The target is a DUF982 domain-containing protein from Hyphomicrobiales.

Target sequence: MWFQPPVSVMTDKPGLSISISSVERAAEQLLTWQESGPKWRLAVAACLDALGGKGTPDQARAAFVDAAKECGMWLGG

Starting antibody Fv, numbered sequentially along each chain: VH: QVQLVQSGAEVKKPGSSVKVSCKASGGSRGVLRISWVRQAPGQGLEYLGYIIPDLDMARYNQKFKGRVTITADKSTSTAYMELSSLRSEDTAVYYCARGVFRRYDYSDMEYWGQGTMVTVSS VL: DVVMTQSPLSLPVTLGQPASISCRSSQSINEGYLFSNLYWFQQRPGQSPRRLIYKVSNRDSGVPDRFSGSGSGTDFTLKISRVEAEDVGVYYCMQSDFTTSTFGQGTKLEIK

The predicted pose of the binder on its target:
Amino acid sequence: MWFQPPVSVMTDKPGLSISISSVERAAEQLLTWQESGPKWRLAVAACLDALGGKGTPDQARAAFVDAAKECGMWLGG
Amino acid sequence: QVQLVQSGAEVKKPGSSVKVSCKASGGSRGVLRISWVRQAPGQGLEYLGYIIPDLDMARYNQKFKGRVTITADKSTSTAYMELSSLRSEDTAVYYCARGVFRRYDYSDMEYWGQGTMVTVSS
Amino acid sequence: DVVMTQSPLSLPVTLGQPASISCRSSQSINEGYLFSNLYWFQQRPGQSPRRLIYKVSNRDSGVPDRFSGSGSGTDFTLKISRVEAEDVGVYYCMQSDFTTSTFGQGTKLEIK
């Protein structure tokens, strides 16, 4: 389930980033940020809703951006 | 150490409902997924669905859509599975099992409850 | 959506001999995608299932090294190098990911 524009986030390796452009990849990325706050919880829910047909990729993207900002992993998008 | 303790056996009449509980003890640093699986006598394992209690999100096997409801009470660390409109073919042992999402990892159904026998008979 | 197919469904084995159980998925299991992975469970008579193998080939704690898992894509195998009496039971493969789980039909292992 694709979304645009891609979201750029940090990795566990300093100076390396990745570009996320699908709900599936956002969900995988979120689970690497295991100790995240309320925005992280909303993002996991939004990804599951989109994958289950109850939400949209754009809703998942927006929630993923909020989660990335909350935990300091967001770089752009 | 992780334990999943389920409620006791039940005998039900056709057309009624049953609600099975699964109390989890033992912590985890990850996001828990509690799955429900049943096994009719002499048959294989059949997946019913799951809940992620932290998110109050449940998903169901399409075969059981409309008859299965999975809930959780975080204050008691207990998940519930309710099956409605019972038929004789719903006679089975019902299991809960625990998976964990954690950093760079997902481990499913590592721990299982003892099972709850549900018998549907007239 | 994923269908898991096991063979054989019944596996009589002489004590001390090897056993092999095949599991085939209708869709490729791409390890790590949505945390998609392949698991093996053992269910001894009268007991709850017990996880033996996670992520295709990793043995859980307390599982003897005579059990091994292998495979990729759509084809996976559980092997027992020398069958012992306590190995009697039903073995299930399972595909699981972030969204759902699917079991194979089970393979009943019996001692001849």

Structures and outcomes alike are computational: each verdict reflects a model's assessment of the predicted interface, with no assay behind it.

The first candidate combines H:R29→G in CDR-H1 with L:G32→M in CDR-L1 (H: and L: mark the heavy and light chains; unprefixed residues are the target's). The pair is probably disfavored by the calculation, so the starting design remains the baseline. Originally H:R29 only grazes E35, and L:G32 only grazes E28. The variant cannot be placed reliably, and these marginal contacts do not explain the result.

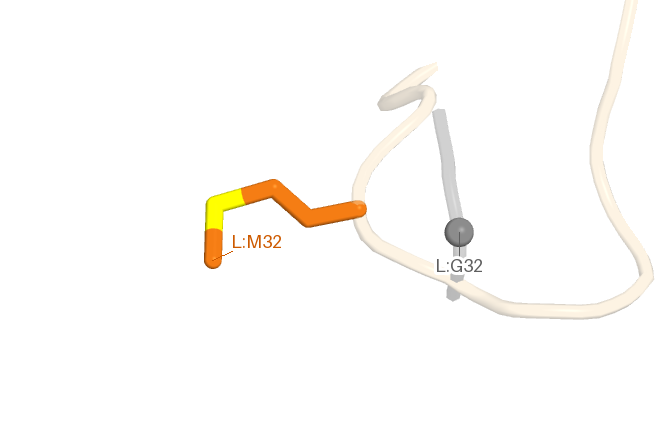
L:G32→M laid onto the earlier pose, with the old side chain gray and the new one orange; target residues, blue in close-ups, are too distant to be drawn here. Each close-up shows one of several predicted models, with close polar atoms joined by dashes; the discussion ignores those that don't recur across predictions.

H:D54→Q and H:L55→A, both in CDR-H2, are strongly favored and enter the baseline together. The old residues both meet R41, the aspartate through a salt bridge. Their replacements rest against W40, and the alanine keeps the leucine's contact with V44. Elsewhere, H:R103 trades Q34 for a salt bridge with D12, H:Y104 leaves T32, and the L:G32 backbone gains a hydrogen bond to R25. A less bulky, uncharged pair may let the antibody settle differently, but neither edit can be credited alone.

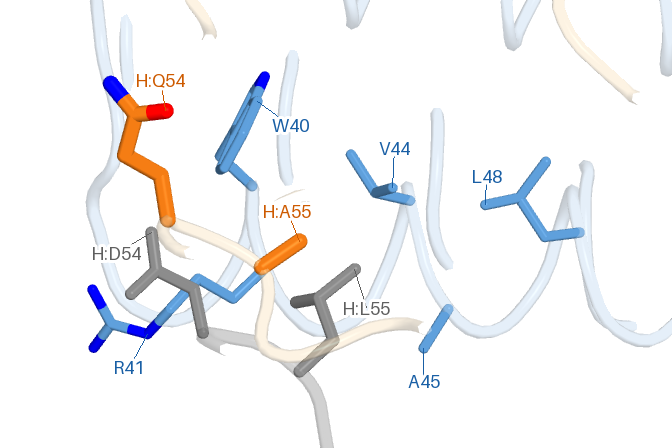
H:D54→Q and H:L55→A with target residues W40, R41, V44, A45 and L48.

In CDR-H3, H:R103→N is predicted to be damaging and is dropped. Arginine pairs with D12, whereas the short, neutral asparagine merely brushes T32. H:Y104 also loses its hydrogen bond to D12. A new backbone hydrogen bond from L:F35 to E28 apparently does not compensate for releasing that aspartate.

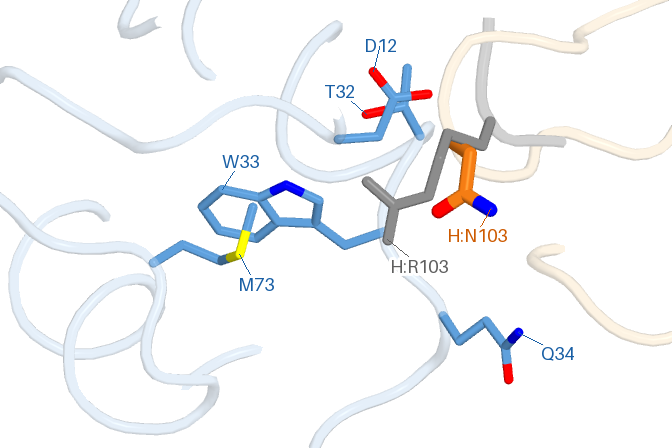
H:R103→N near target residues D12, T32, W33 and Q34.

The calculation strongly disfavors H:Q54→N in CDR-H2 combined with H:R103→Y in CDR-H3, and the baseline stands. H:Q54 had been lying against W40 and H:R103 pairing with D12, but the candidate has no dependable pose to compare. Shortening the amide or removing the positive charge could each contribute.

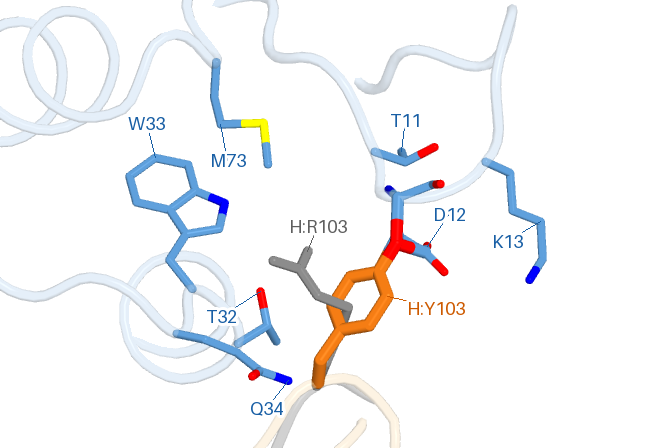
H:R103→Y with target residues including D12, K13, T32 and Q34.

L:G32→T in CDR-L1 is predicted to be tolerated, with no gain, so glycine stays. The hydrogen bond to R25 persists. It comes from the binder's backbone, which probably explains why adding a side chain matters little.

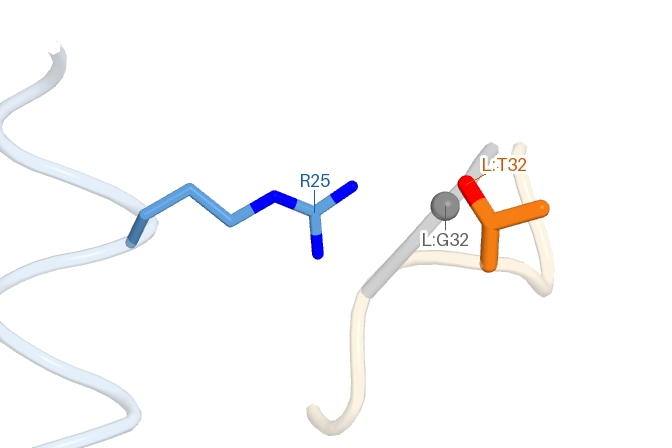
L:G32→T beside target residue R25.

L:F98→L in CDR-L3 is predicted to be highly advantageous and is carried forward. Phenylalanine touches E24, A27, L31 and L51; leucine keeps only L51 in this model, while H:R103 gains contact with T32. A smaller aliphatic side chain may fit this largely nonpolar helical surface more comfortably than a rigid ring, even though it touches less of it.

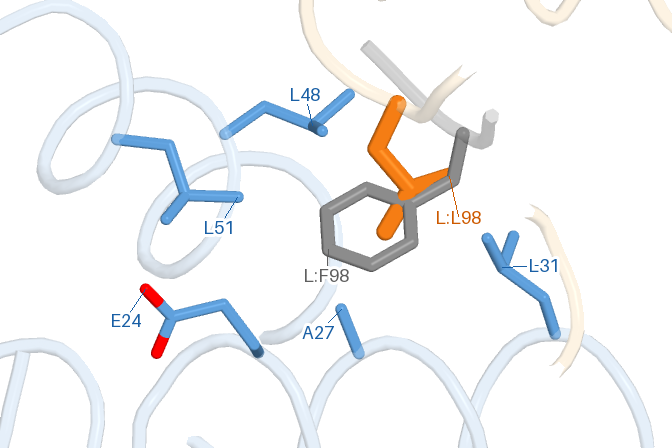
L:F98→L among target residues E24, A27, L31, L48 and L51.

The calculation is indifferent to L:G32→N in CDR-L1, leaving the baseline as it is. Like threonine, asparagine preserves the backbone hydrogen bond to R25, and its polar side chain finds no additional partner.

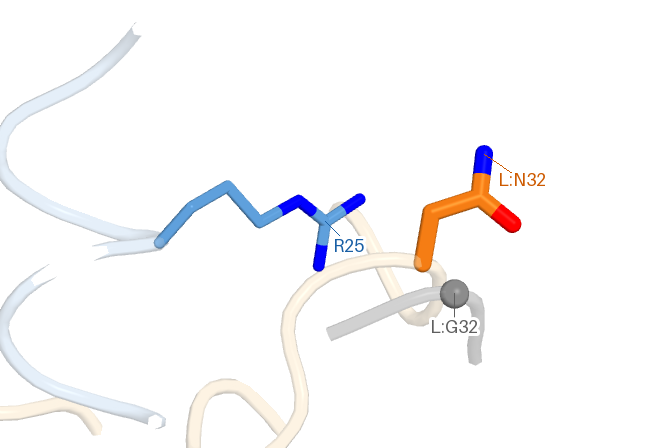
L:G32→N beside target residue R25.

Pairing H:I52→F in CDR-H2 with L:Y33→G in CDR-L1 is disfavored, and neither edit is kept. Phenylalanine makes fuller contact with L31 and L48, which isoleucine only skims, but H:F101 loses L31. Glycine gives up the tyrosine's packing against E24 and R25, and the neighboring L:G32 loses its hydrogen bond to R25. H:K74 also comes near the like-charged R41. These costs plausibly outweigh the added packing, though the two edits cannot be judged separately.

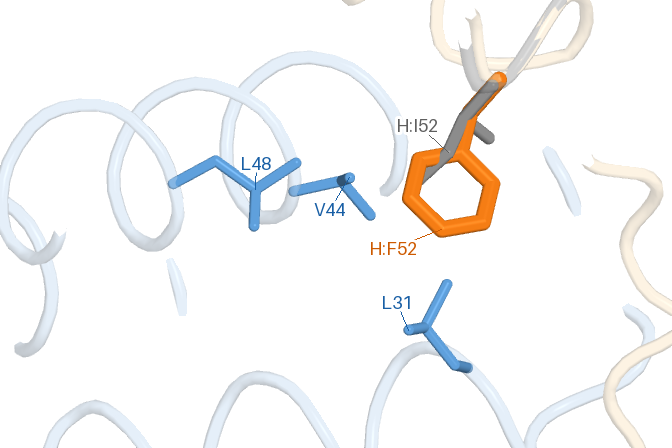
H:I52→F facing target residues L31, V44 and L48.

H:M57→I in CDR-H2 comes out neutral in the calculation, and methionine is retained. Contact shifts along the target helix from A45 and L48 to V44 and A45. Meanwhile, H:R59 exchanges its hydrogen bond to the L48 backbone for a salt bridge with D49. The trades seem to balance, with either hydrophobic residue able to cover this patch.

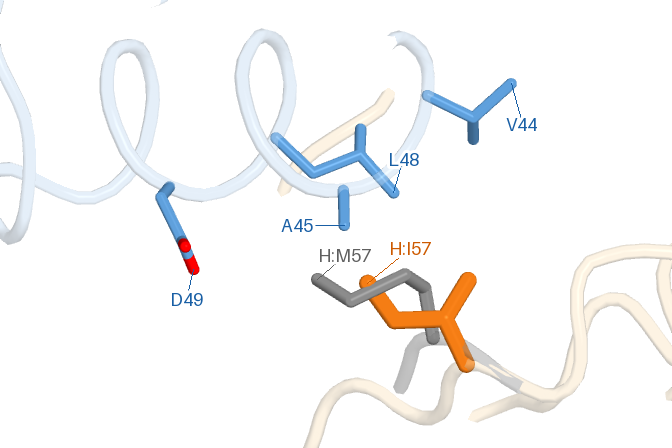
H:M57→I alongside target residues V44, A45, L48 and D49.

H:R59→H, also in CDR-H2, is predicted to be tolerated without benefit and is not adopted. Arginine lies against L48 and hydrogen-bonds to its backbone, while histidine scarcely reaches L48 and G52. That so little changes suggests the arginine's interactions bring little net reward.

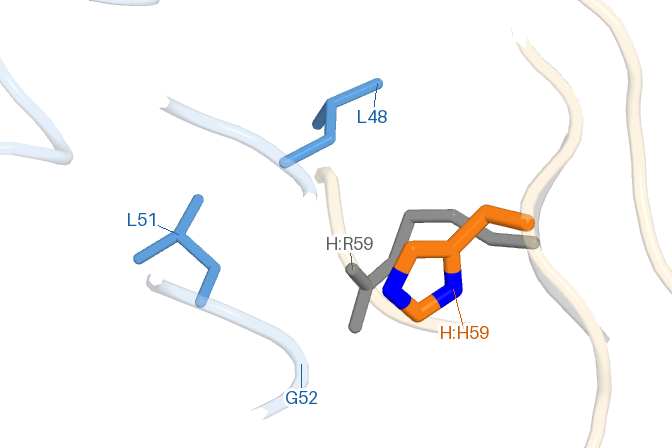
H:R59→H with target residues L48, L51 and G52.

For L:F35→N in CDR-L1, the prediction is severely damaging, so phenylalanine remains. Its ring spans E28, L31 and T32, whereas asparagine makes only glancing contact with E28. The losses spread: L:G32 releases R25, L:Y33 leaves E24 and H:R103 leaves T32. The ring probably both covers nonpolar surface and steadies the surrounding loops, which a small polar amide would do poorly.

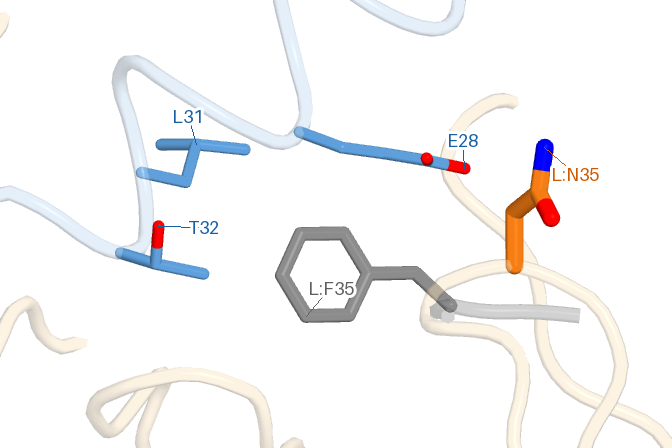
L:F35→N opposite target residues E28, L31 and T32.

The calculation favors H:R59→V in CDR-H2, and this candidate becomes the baseline. Valine keeps the contact with L48 while giving up the hydrogen bond to its backbone. A compact hydrophobic group likely suits that leucine better than a long, charged arginine or a more polar histidine that hardly engages it.

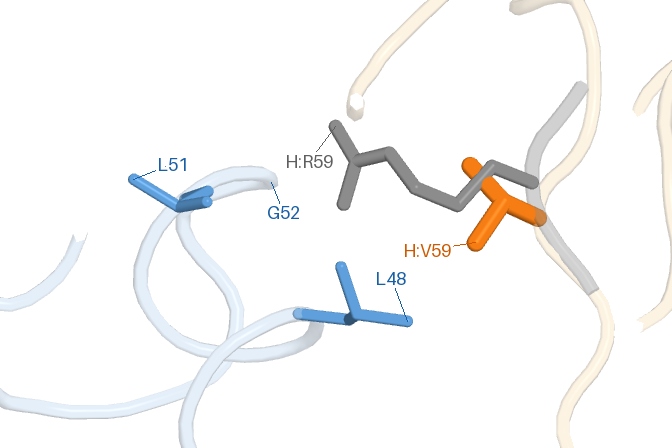
H:R59→V with target residues L48, L51 and G52.

With L:G32→E in CDR-L1, the prediction is essentially unchanged, and glycine again stays. The backbone hydrogen bond to R25 survives, and H:Q54 picks up contact with E35. Glutamate forms no salt bridge with R25, so placing an opposite charge nearby is not enough here.

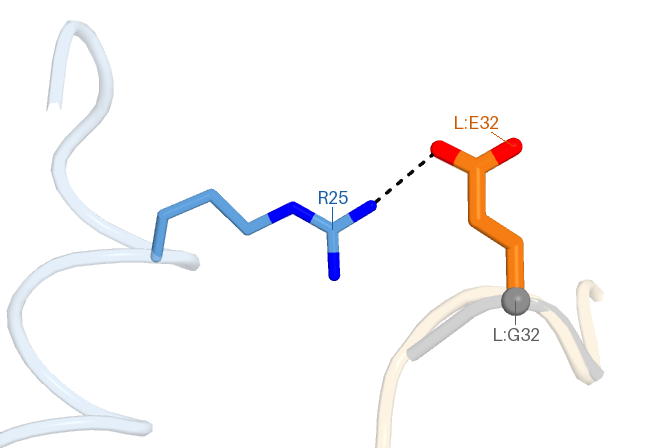
L:G32→E beside target residue R25.

A candidate carrying H:A55→E in CDR-H2 and L:L98→F in CDR-L3 is strongly disfavored and set aside. In the baseline, H:A55 sits against W40 and V44, and L:L98 now reaches L31, L48 and L51. The variant's placement is too uncertain to read contacts from. Restoring phenylalanine reverses an edit that was strongly favored alone, and glutamate may add the cost of a charge on nonpolar surface, but their shares are unknown.

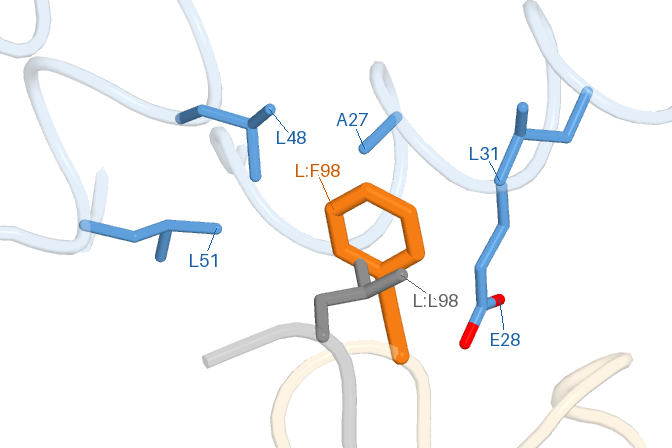
L:L98→F among target residues A27, E28, L31, L48 and L51.

Together, H:Q54→N in CDR-H2 and L:L34→I in CDR-L1 are predicted to be damaging, and the baseline holds. Asparagine still meets W40, and isoleucine retains both the packing and the backbone hydrogen bond with E28. Farther away, L:Y33 gains E28, but H:V31 loses L31 and H:R103 loses its hydrogen bond to T32. The local contacts do not explain the outcome; a subtle shift in seating might.

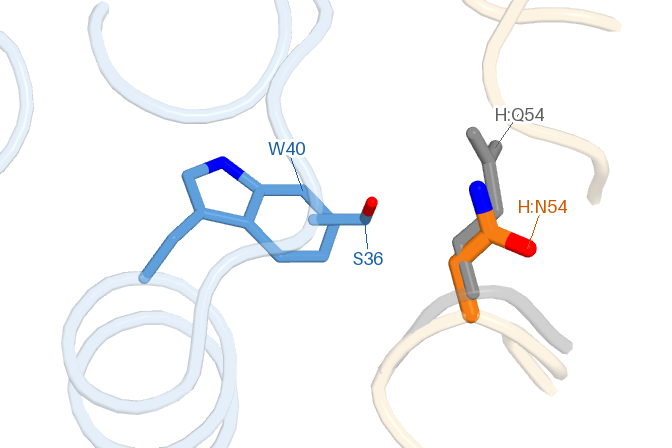
H:Q54→N near target residues S36 and W40.

H:V31→L in CDR-H1 with L:F35→Y in CDR-L1 is heavily disfavored by the calculation and goes no further. Leucine keeps the valine's contacts with L31 and W40 and adds a backbone hydrogen bond to Q34. Tyrosine holds E28 but loses L31, and H:A55 parts from V44. Extra bulk at either site, or the new hydroxyl, may disturb the hydrophobic fit; the pair does not show which.

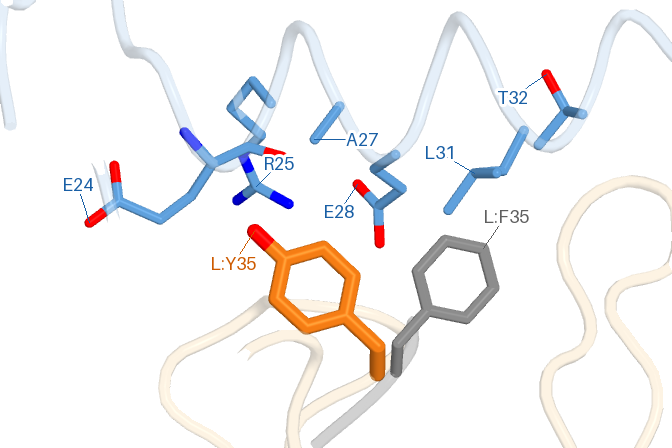
L:F35→Y with target residues including E24, A27, E28 and L31.

H:R103→Q in CDR-H3 is predicted to be tolerated but no better, so arginine is kept. Glutamine stays against T32 without the arginine's hydrogen bond. When asparagine was disfavored here, arginine was paired with D12, a salt bridge this baseline lacks. The charge may therefore matter less now, or glutamine's greater length may preserve enough contact.

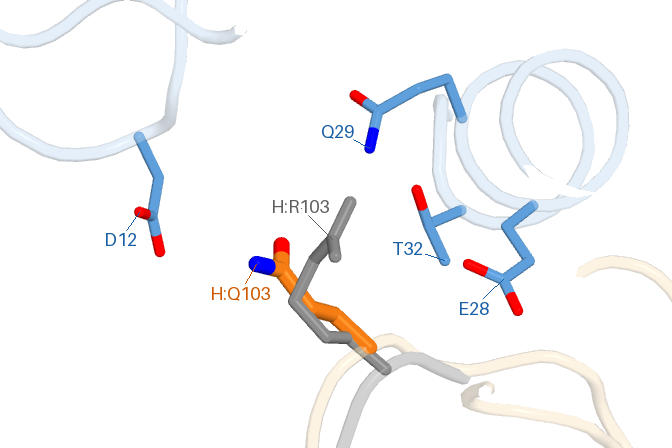
H:R103→Q near target residues D12, E28, Q29 and T32.

L:T99→F in CDR-L3 is predicted to be very damaging and is rejected. Both residues touch L51, but with the ring present, L:L98 loses its own contact with L51 and H:R103 loses its hydrogen bond to T32. The larger side chain appears to crowd its neighbor off a surface they previously shared.

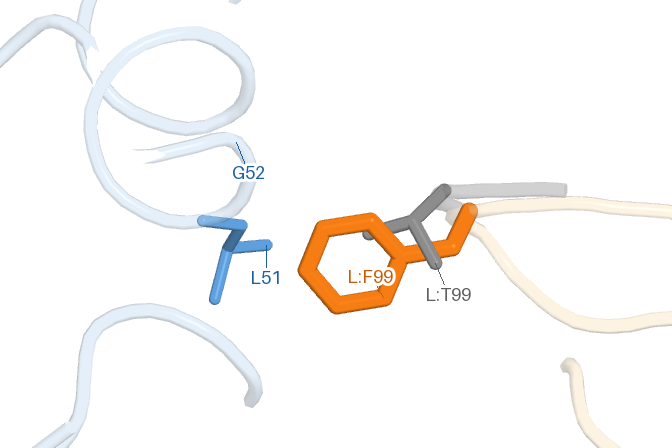
L:T99→F beside target residues L51 and G52.

The best design overall carries H:D54→Q, H:L55→A, H:R59→V and L:F98→L. The calculation strongly favors it over the start, and its interface is confidently predicted.

Final sequence: VH: QVQLVQSGAEVKKPGSSVKVSCKASGGSRGVLRISWVRQAPGQGLEYLGYIIPQADMAVYNQKFKGRVTITADKSTSTAYMELSSLRSEDTAVYYCARGVFRRYDYSDMEYWGQGTMVTVSS VL: DVVMTQSPLSLPVTLGQPASISCRSSQSINEGYLFSNLYWFQQRPGQSPRRLIYKVSNRDSGVPDRFSGSGSGTDFTLKISRVEAEDVGVYYCMQSDLTTSTFGQGTKLEIK

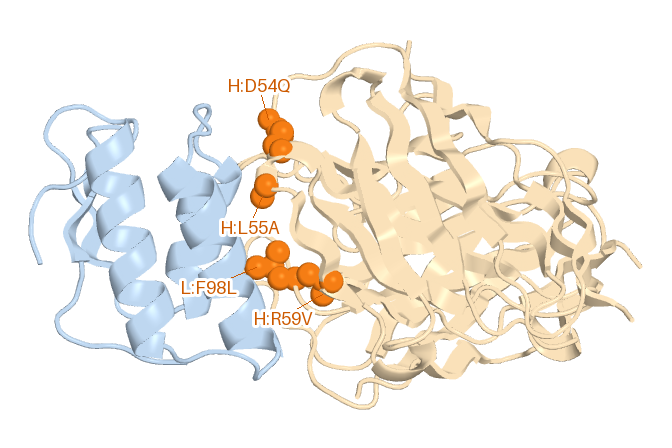
The whole final complex, with the target pale blue, the binder pale orange and the side chains that differ from the start as orange spheres.

On this target, the predictions favor modestly sized, mostly nonpolar side chains over the helical surface formed by L31, W40, V44, L48 and L51. That means leucine at L:98, valine at H:59, and methionine or isoleucine at H:57. Glutamine at H:54 and alanine at H:55 are favored as a pair against W40. H:V31 and H:F101 help cover L31, though neither is varied alone. Phenylalanine at L:35, spanning E28 and L31, is the ring with the clearest case for keeping.

Along the polar edge, L:Y33 lies against E24 and R25, while the backbones of L:32 and L:34 hydrogen-bond to R25 and E28. Glycine, threonine, asparagine and glutamate fare alike at L:32. H:103 appears to suit a long polar side chain, with arginine and glutamine comparable against T32 in the final setting.

The predictions argue against phenylalanine at L:98 or L:99, and against asparagine at L:35 or, at least while arginine reaches D12, at H:103. Asparagine at H:54, glutamate at H:55, glycine at L:33 and tyrosine at L:35 deserve caution, although they appear only in disfavored pairs. Overall, fit seems to matter more than any one polar interaction, since favored candidates give up both a salt bridge to R41 and a hydrogen bond to L48.